The target is orotate phosphoribosyltransferase from Nonlabens, or possibly one domain of it. The site is a methionine-rich helical stretch and the loops beside it, a largely hydrophobic surface with lysines around it.

The target sequence: MNLESRVVNTQKSPEELYNFLTQVENFKQLLPEDAKFELLGDDKFLFGLKGMPEIKLGLKDSIKFTKVILGSLGDKMQFTLTCSIEQLATGSQAQLVFNGDFNAVMAMMIKGPINKFLEQLATGIEKL

The starting binder, a 78-residue miniprotein: NKEEETKKEIKKIADFALDGYSREEKIEQLKEFLYFLEGGARDEVLDALSVFMKIKVDRKKLFKLAREVFKEELKKLQ

Here is the predicted structure of the unmutated complex.
């Protein structure tokens, strides 16, 4: 399954946005106020949205200053979250992509929540 | 009571899966969950619920309680 956020613009330069996203503790600023957030050490964190199991993410790969890739850290859900960053005349353009292999029932159950999550992250980036 | 706790967990998972949908979309989605659970995709529904469950539940009991919760939630919306 592959889900994409809307494309957003931010006043942050590609370097500024890349540095923001590779400092994984900054993801707390992009999450809902009532979300659980906990650092798990180097480039890893746990977050919890209301009504769902806690998810562990880690920085999996990055390309300066165009791409940041987070991956799930566990055996329950296997996915990546990728932010692509492009230079604009002023600031940057960004888009988030969720990608993972799920059976049809799981995909149906998580599609709505994942789309909402991607939208929230995109809006958070837009407001930086 | 473990049965009530399990139903509360299933409801939270359903609420999570349906969050952001309109009332009409939630109705259709719950009907689809029930269709799969009562038909040829039973194991897929139970496996998906098990990923989110915080407590361990026997699969026969999980099926019974999931069916009850989905029907209850559907009735509330209709």
């Amino acid at each position: 399954m592959n889900l994409e956020s809307r494309v957003v613009n931010t006043q942050k330069s590609p370097e500024e946005l890349y540095n923001f996203l590779t400092q994984v503790e900054n993801f707390k600023q992009l999450l809902p106020e009532d979300a659980k957030f906990e650092l798990l050490g180097d480039d890893k964190f746990l977050f919890g949205l209301k009504g769902m199991p806690e998810i562990k993410l880690g920085l999996k790969d990055s390309i300066k200053f165009t791409k940041v890739i987070l991956g799930s850290l566990g055996d329950k859900m296997q996915f990546t979250l990728t932010c692509s960053i492009e230079q604009l005349a002023t600031g940057s353009q960004a888009q988030l992509v969720f990608n993972g292999d799920f059976n049809a029932v799981m995909a149906m159950m998580i599609k709505g929540p994942i789309n909402k999550f991607l939208e929230q992250l995109a809006t958070g980036i837009e407001k930086l | 009571n473990k049965e009530e706790e399990t139903k509360k967990e299933i409801k939270k998972i359903a609420d999570f899966a349906l969050d952001g949908y309109s009332r009409e979309e939630k109705i259709e989605q719950l009907k689809e969950f029930l269709y799969f659970l009562e038909g040829g995709a039973r194991d897929e529904v139970l496996d998906a619920l098990s990923v989110f469950m915080k407590i361990k539940v026997d699969r026969k009991k999980l099926f019974k309680l999931a069916r009850e919760v989905f029907k209850e939630e559907l009735k509330k919306l209709q």

The binder faces the target's V105 to K116 with three helices and a loop. Each variant is built on the best design so far, the incumbent, and compared with it. All structures and outcomes here are computed, and none is measured.

We begin with F16L/E32Q/F33Y/F52M. Binder F16 rests on target M52 and P113, E32 on M108, F33 on M108 and M109, and F52 on P53, M77, M106 and I110. With these substitutions, the predicted complex seems far more loosely bound. No reliable placement of the binder emerges. Altering three phenylalanines at once may disturb the hydrophobic face too much, but no single change can be blamed.

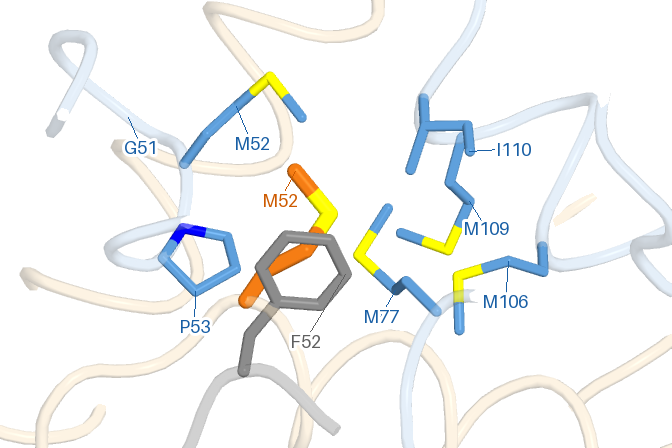
F52M near target P53, M77, M106 and I110, with the old side chain gray, the new one orange and the target's residues blue. The close-ups each come from a single predicted structure, whose polar contacts are dashed; some don't hold up in repeat predictions, and the text doesn't count them.

I13T changes a residue in the binder's first helix that only grazes target M109. Predicted binding is about on par with the incumbent's. Threonine grazes M109 too, while binder F36 picks up target V105. So marginal a contact apparently tolerates a smaller, more polar side chain. The starting design stays.

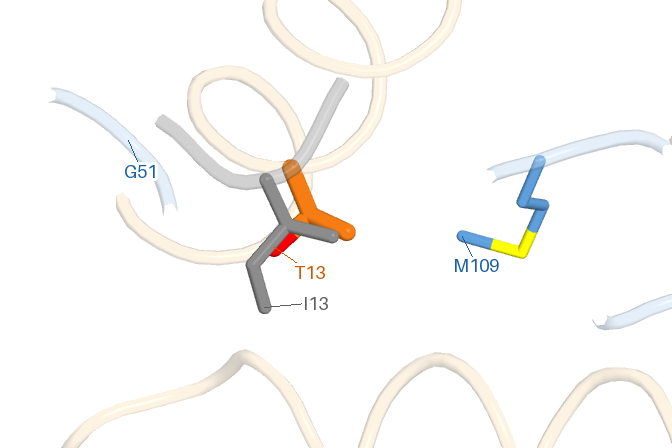
I13T beside target G51 and M109.

A48L enlarges an alanine in the binder's third helix that sits against target M106. This binder is predicted to stick far worse than the incumbent. It has no dependable pose to inspect, but a plausible reading is that the helix lies too close to M106 to admit a leucine.

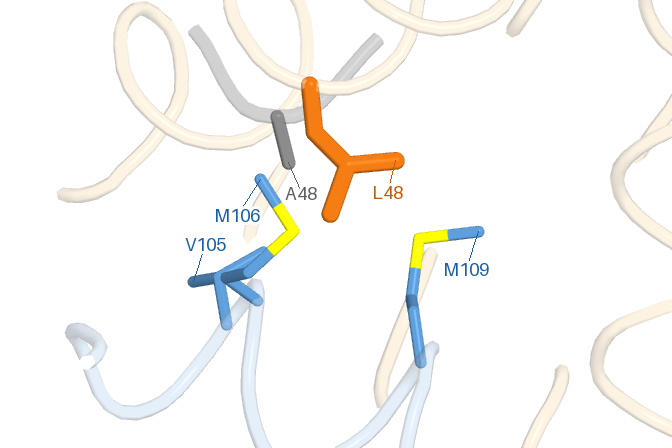
A48L with target V105, M106 and M109.

F33I replaces the ring in the binder's second helix that lies across target M108 and M109. The computed effect on binding is roughly null, and the incumbent stands. Isoleucine reaches both methionines, and binder F36 again meets target V105. Hydrophobic bulk seems to be enough here, aromatic or not.

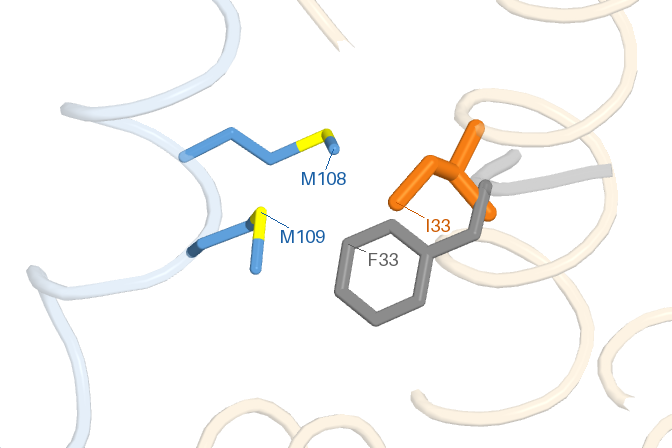
F33I against target M108 and M109.

F33P puts proline in place of the same ring over target M108 and M109. I'd call it a predicted loser for binding. Proline only brushes M108, and binder Y21 leaves target G112, although the contact between binder F36 and target V105 appears again. Proline probably lacks the reach of phenylalanine or isoleucine, and with no backbone NH it may also strain the helix.

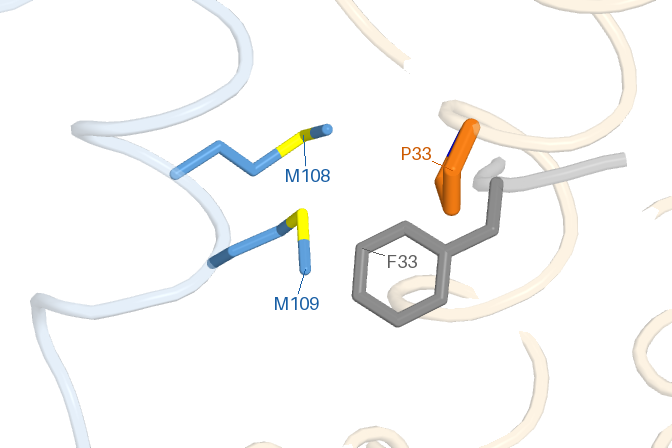
F33P alongside target M108 and M109.

E44Y changes a glutamate in the binder's third helix that leans on target V105. The modelled complex seems much more loosely bound. The binder cannot be placed with confidence, so the cause is uncertain. A rigid ring may fit poorly where a flexible acid could bend toward water.

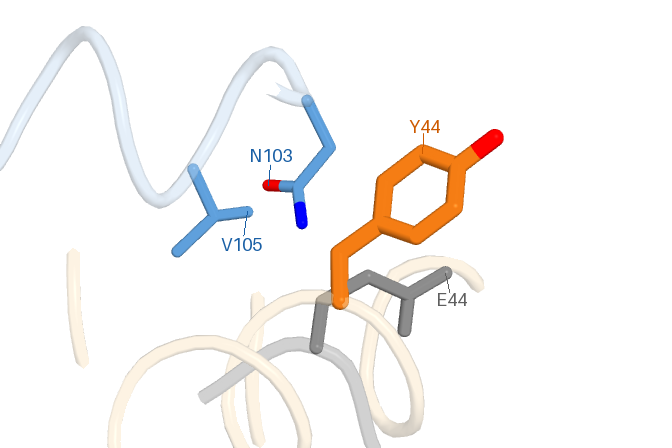
E44Y near target N103 and V105.

F16W enlarges the binder's ring at target M52 and P113. Predicted binding is better than the incumbent's, and this variant takes over. Tryptophan keeps both partners and adds target G51, P53 and I110. Its broad indole likely fills more of the space between the target's loop and helix. Binder F36 also gains target V105, but that has happened without any benefit before.

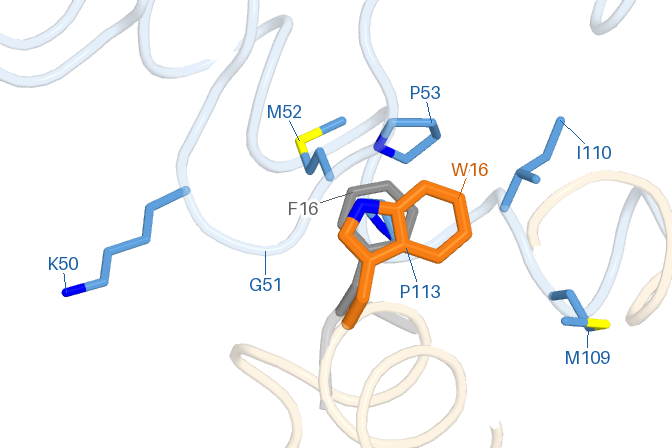
F16W among target G51, M52, P53, I110 and P113.

F36W makes the same swap in the binder's second helix, where F36 now contacts target V105 and M108. This binder is expected to hold on less well than the incumbent. Tryptophan retains those contacts and adds target A104, so the contacts do not explain the decline. Touching more of the target is no guarantee of a better fit.

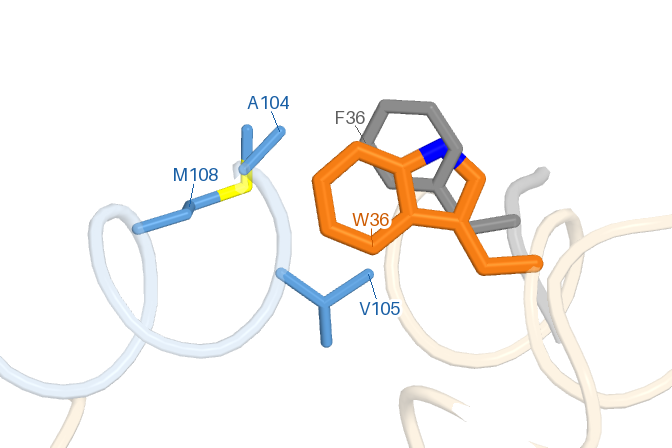
F36W beside target A104, V105 and M108.

L49R alters a leucine in the binder's third helix that makes only glancing contact with target M109. The computed effect is strongly unfavorable, and no trustworthy pose results. The leucine may help hold the binder's own helices together, or arginine may bring a charge into oily surroundings.

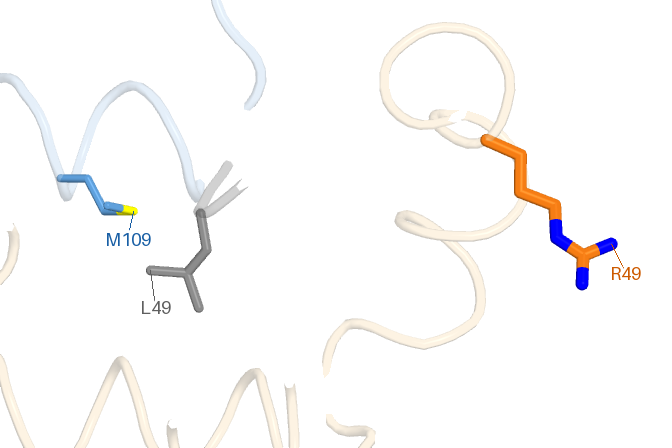
L49R near target M109, with the variant superimposed on the earlier design's pose.

W16K exchanges the binder's tryptophan, which touches target G51, M52, P53, I110 and P113, for lysine. By the prediction, I'd call this a heavy loss for binding. The binder's position becomes uncertain. A slender, charged chain is presumably a poor stand-in for a flat ring among nonpolar neighbors.

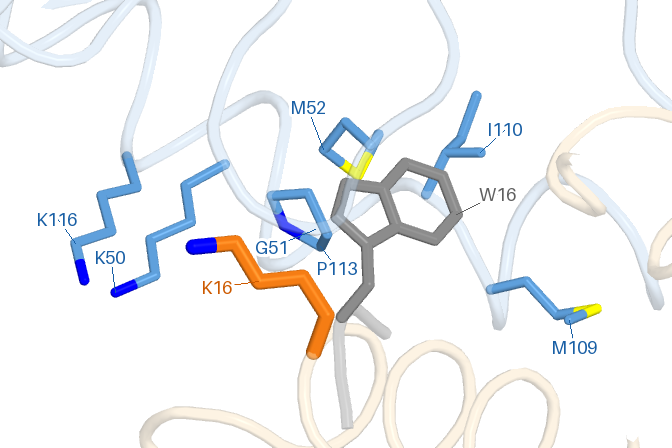
W16K with target G51, M52, I110 and P113.

W16Q puts an uncharged polar residue in place of that tryptophan between the target's loop and helix. The predicted complex seems far looser. Glutamine contacts target G51 and hydrogen-bonds to its backbone, but the rest of the tryptophan's packing is gone, and binder F52 loses target M77. The hydrogen bond apparently cannot make up for the missing hydrophobic surface.

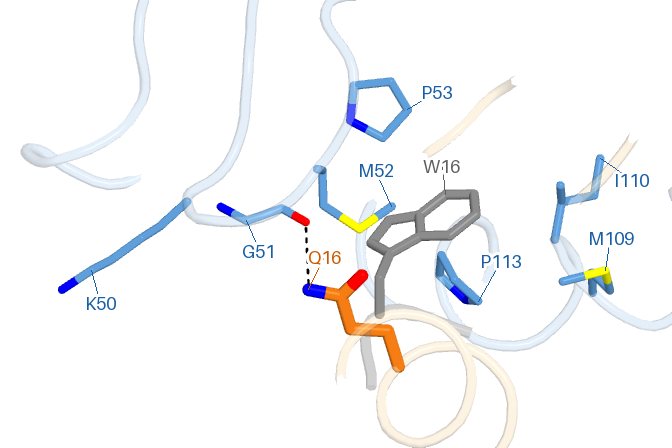
W16Q with target G51, M52, P53, I110 and P113.

V45Y replaces a valine in the binder's third helix that rests on target V105. Modelled binding is much worse than the incumbent's. Tyrosine keeps V105 and extends to target M108 and M109, which makes the result hard to read from contacts alone. It may crowd a region that the binder's second helix already covers.

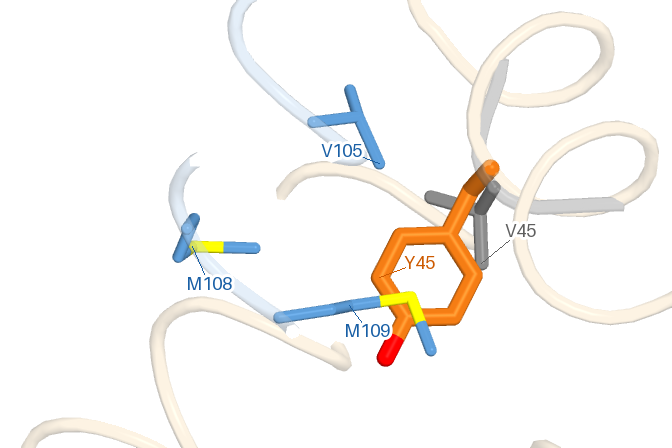
V45Y against target V105, M108 and M109.

V51A trims a residue in the binder's third helix that, in the incumbent, touches target K76 and M106. The trimmed binder is predicted to stick less well. Alanine keeps K76 but no longer reaches M106, suggesting that the valine's branches provide useful cover for that methionine.

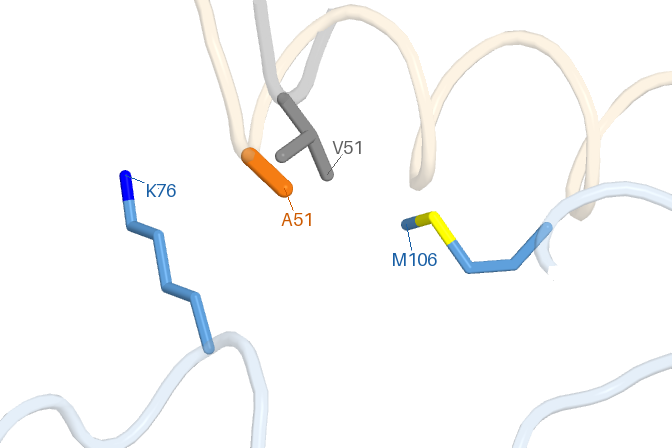
V51A beside target K76 and M106.

A41K lengthens a binder loop residue that just skims target V105. The computed effect is favorable, and this becomes the incumbent, carrying W16 and K41. Lysine now packs against V105. Its hydrocarbon stem can probably lie on the valine while the charged tip stays in water, an option that a loop at the rim would allow.

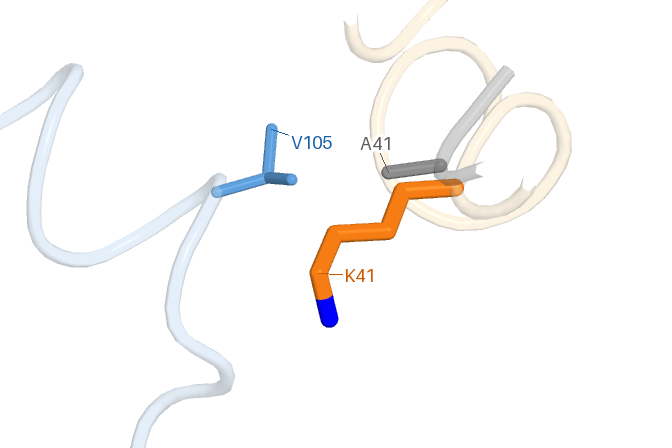
A41K next to target V105.

K2E/Q29M/E44D/F52L changes all three helices of the binder. K2 has no stable contact with the target, Q29 touches target M108, E44 touches N103 and V105, and F52 spans P53, M77, M106, M109 and I110. I'd call the combination a predicted winner, and all four substitutions are carried forward.

E2 still has no steady partner, M29 only grazes M108, D44 keeps N103 and V105, and L52 holds just M106 and M109. Binder D19 gains a backbone hydrogen bond to target K116. Meanwhile binder I13 loses target M109, W16 loses P53, and Y21 loses its hydrogen bond to the G112 backbone. These shifts offer no clear explanation, and no one substitution can take the credit.

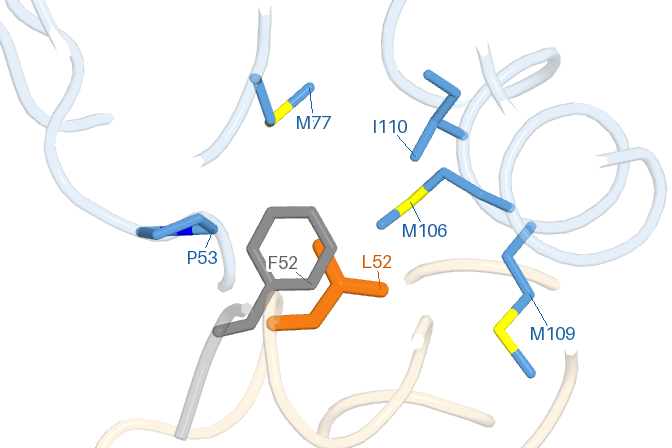
F52L with target P53, M77, M106, M109 and I110.

A17P changes an alanine in the binder's first helix that sits on target M109. The modelled complex seems more loosely bound. Proline keeps M109, binder I13 and L49 join it there, and L52 reaches target I110. However, binder W16 loses I110, Y21 loses target G112, and D19 loses its backbone hydrogen bond to target K116. Proline likely distorts the helix enough to shift both the tryptophan and the following loop.

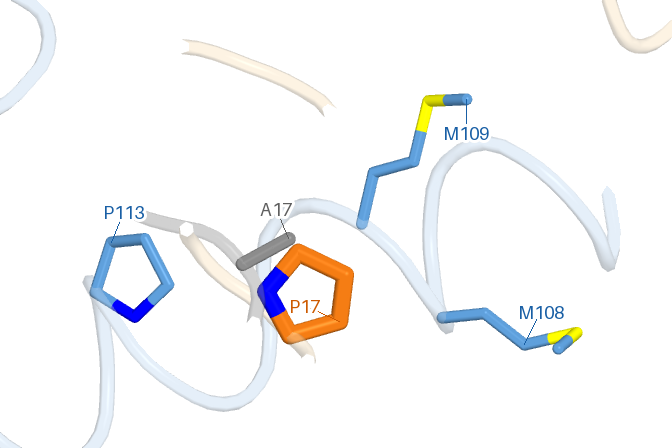
A17P near target M108, M109 and P113.

A17V/D44W/V45P/D47H combines changes in the binder's first and third helices. A17 contacts target M109, D44 contacts N103 and V105, V45 contacts V105, and D47 brushes N103. Predicted binding falls far below the incumbent's, with no credible pose. The large ring at 44 recalls E44Y, and proline could disturb the third helix, but the effects cannot be separated.

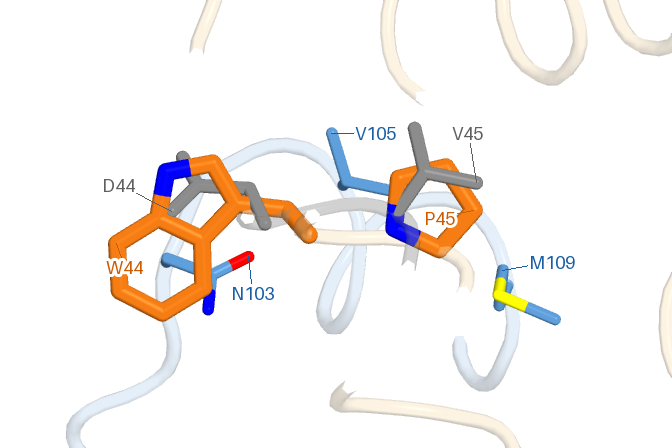
D44W and V45P with target N103, V105 and M109.

V51T gives a hydroxyl to the binder residue touching target K76 and M106. This binder is expected to stick about as well as the incumbent, which stays. Threonine keeps both contacts, and binder W16 regains target P53. Since threonine shares valine's branched shape and alanine does not, shape seems to matter more here than strict hydrophobicity.

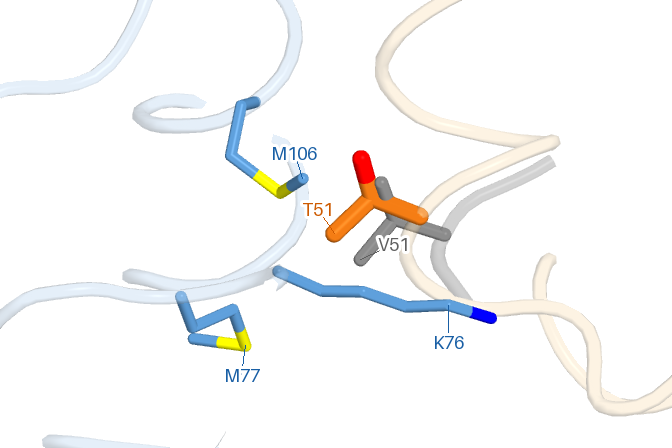
V51T beside target K76, M77 and M106.

A48S adds a hydroxyl to the binder's alanine against target M106. The computed effect is essentially null, so the alanine is retained. Serine packs on M106 and hydrogen-bonds to its backbone, while binder W16 gains target P53 and L49 gains M109. Taken with A48L, this suggests that small size is the main requirement, with the hydrogen bond perhaps only repaying the cost of burying a hydroxyl.

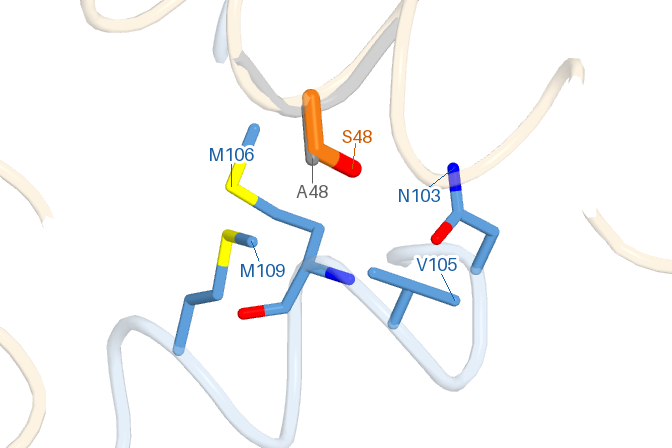
A48S with target N103, V105, M106 and M109.

The best design overall is therefore the start plus K2E/F16W/Q29M/A41K/E44D/F52L. It is predicted to bind far better than the start, and its interface is modelled with confidence.

Its sequence: NEEEETKKEIKKIADWALDGYSREEKIEMLKEFLYFLEGGKRDDVLDALSVLMKIKVDRKKLFKLAREVFKEELKKLQ

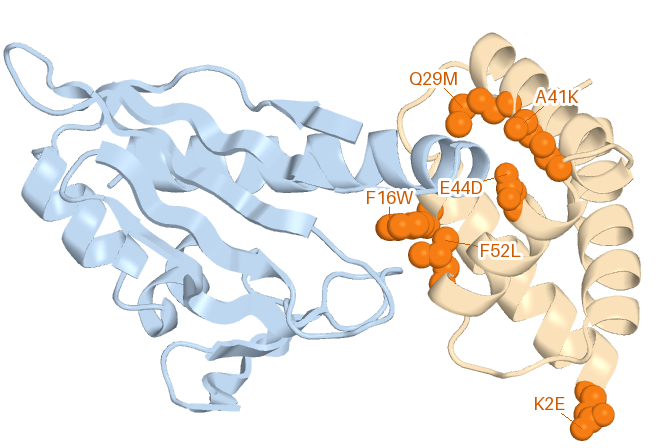
The whole final complex, with the target pale blue, the binder pale orange and the side chains that differ from the start as orange spheres.

The predictions favor a binder that covers this target's methionines with closely fitted hydrophobic side chains. The clearest preference is at binder position 16, where tryptophan lies against target G51, M52, I110 and P113 and outdoes phenylalanine, lysine and glutamine. Position 33 suits phenylalanine or isoleucine over target M108 and M109, and position 36 prefers phenylalanine to tryptophan at V105 and M108. Alanine at 17 sits on target M109, next to a binder loop in which D19 forms a salt bridge with target K116 and Y21 rests on G112.

Along the binder's third helix, the predictions favor modest sizes: an acid at 44 and valine at 45 by target V105, then alanine or serine at 48 and valine or threonine at 51 by target M106. Leucine at 52 covers target M106 and M109, though it is only tested alongside other changes. Lysine is favored at binder position 41, even though its contact with target V105 is not a steady feature of the final model.

The changes they disfavor are proline at binder positions 17 and 33, extra bulk at 36, 44, 45 and 48, arginine at 49, and trimming 51 to alanine. Across this site, a side chain's fit appears to count for more than how many neighbors it touches.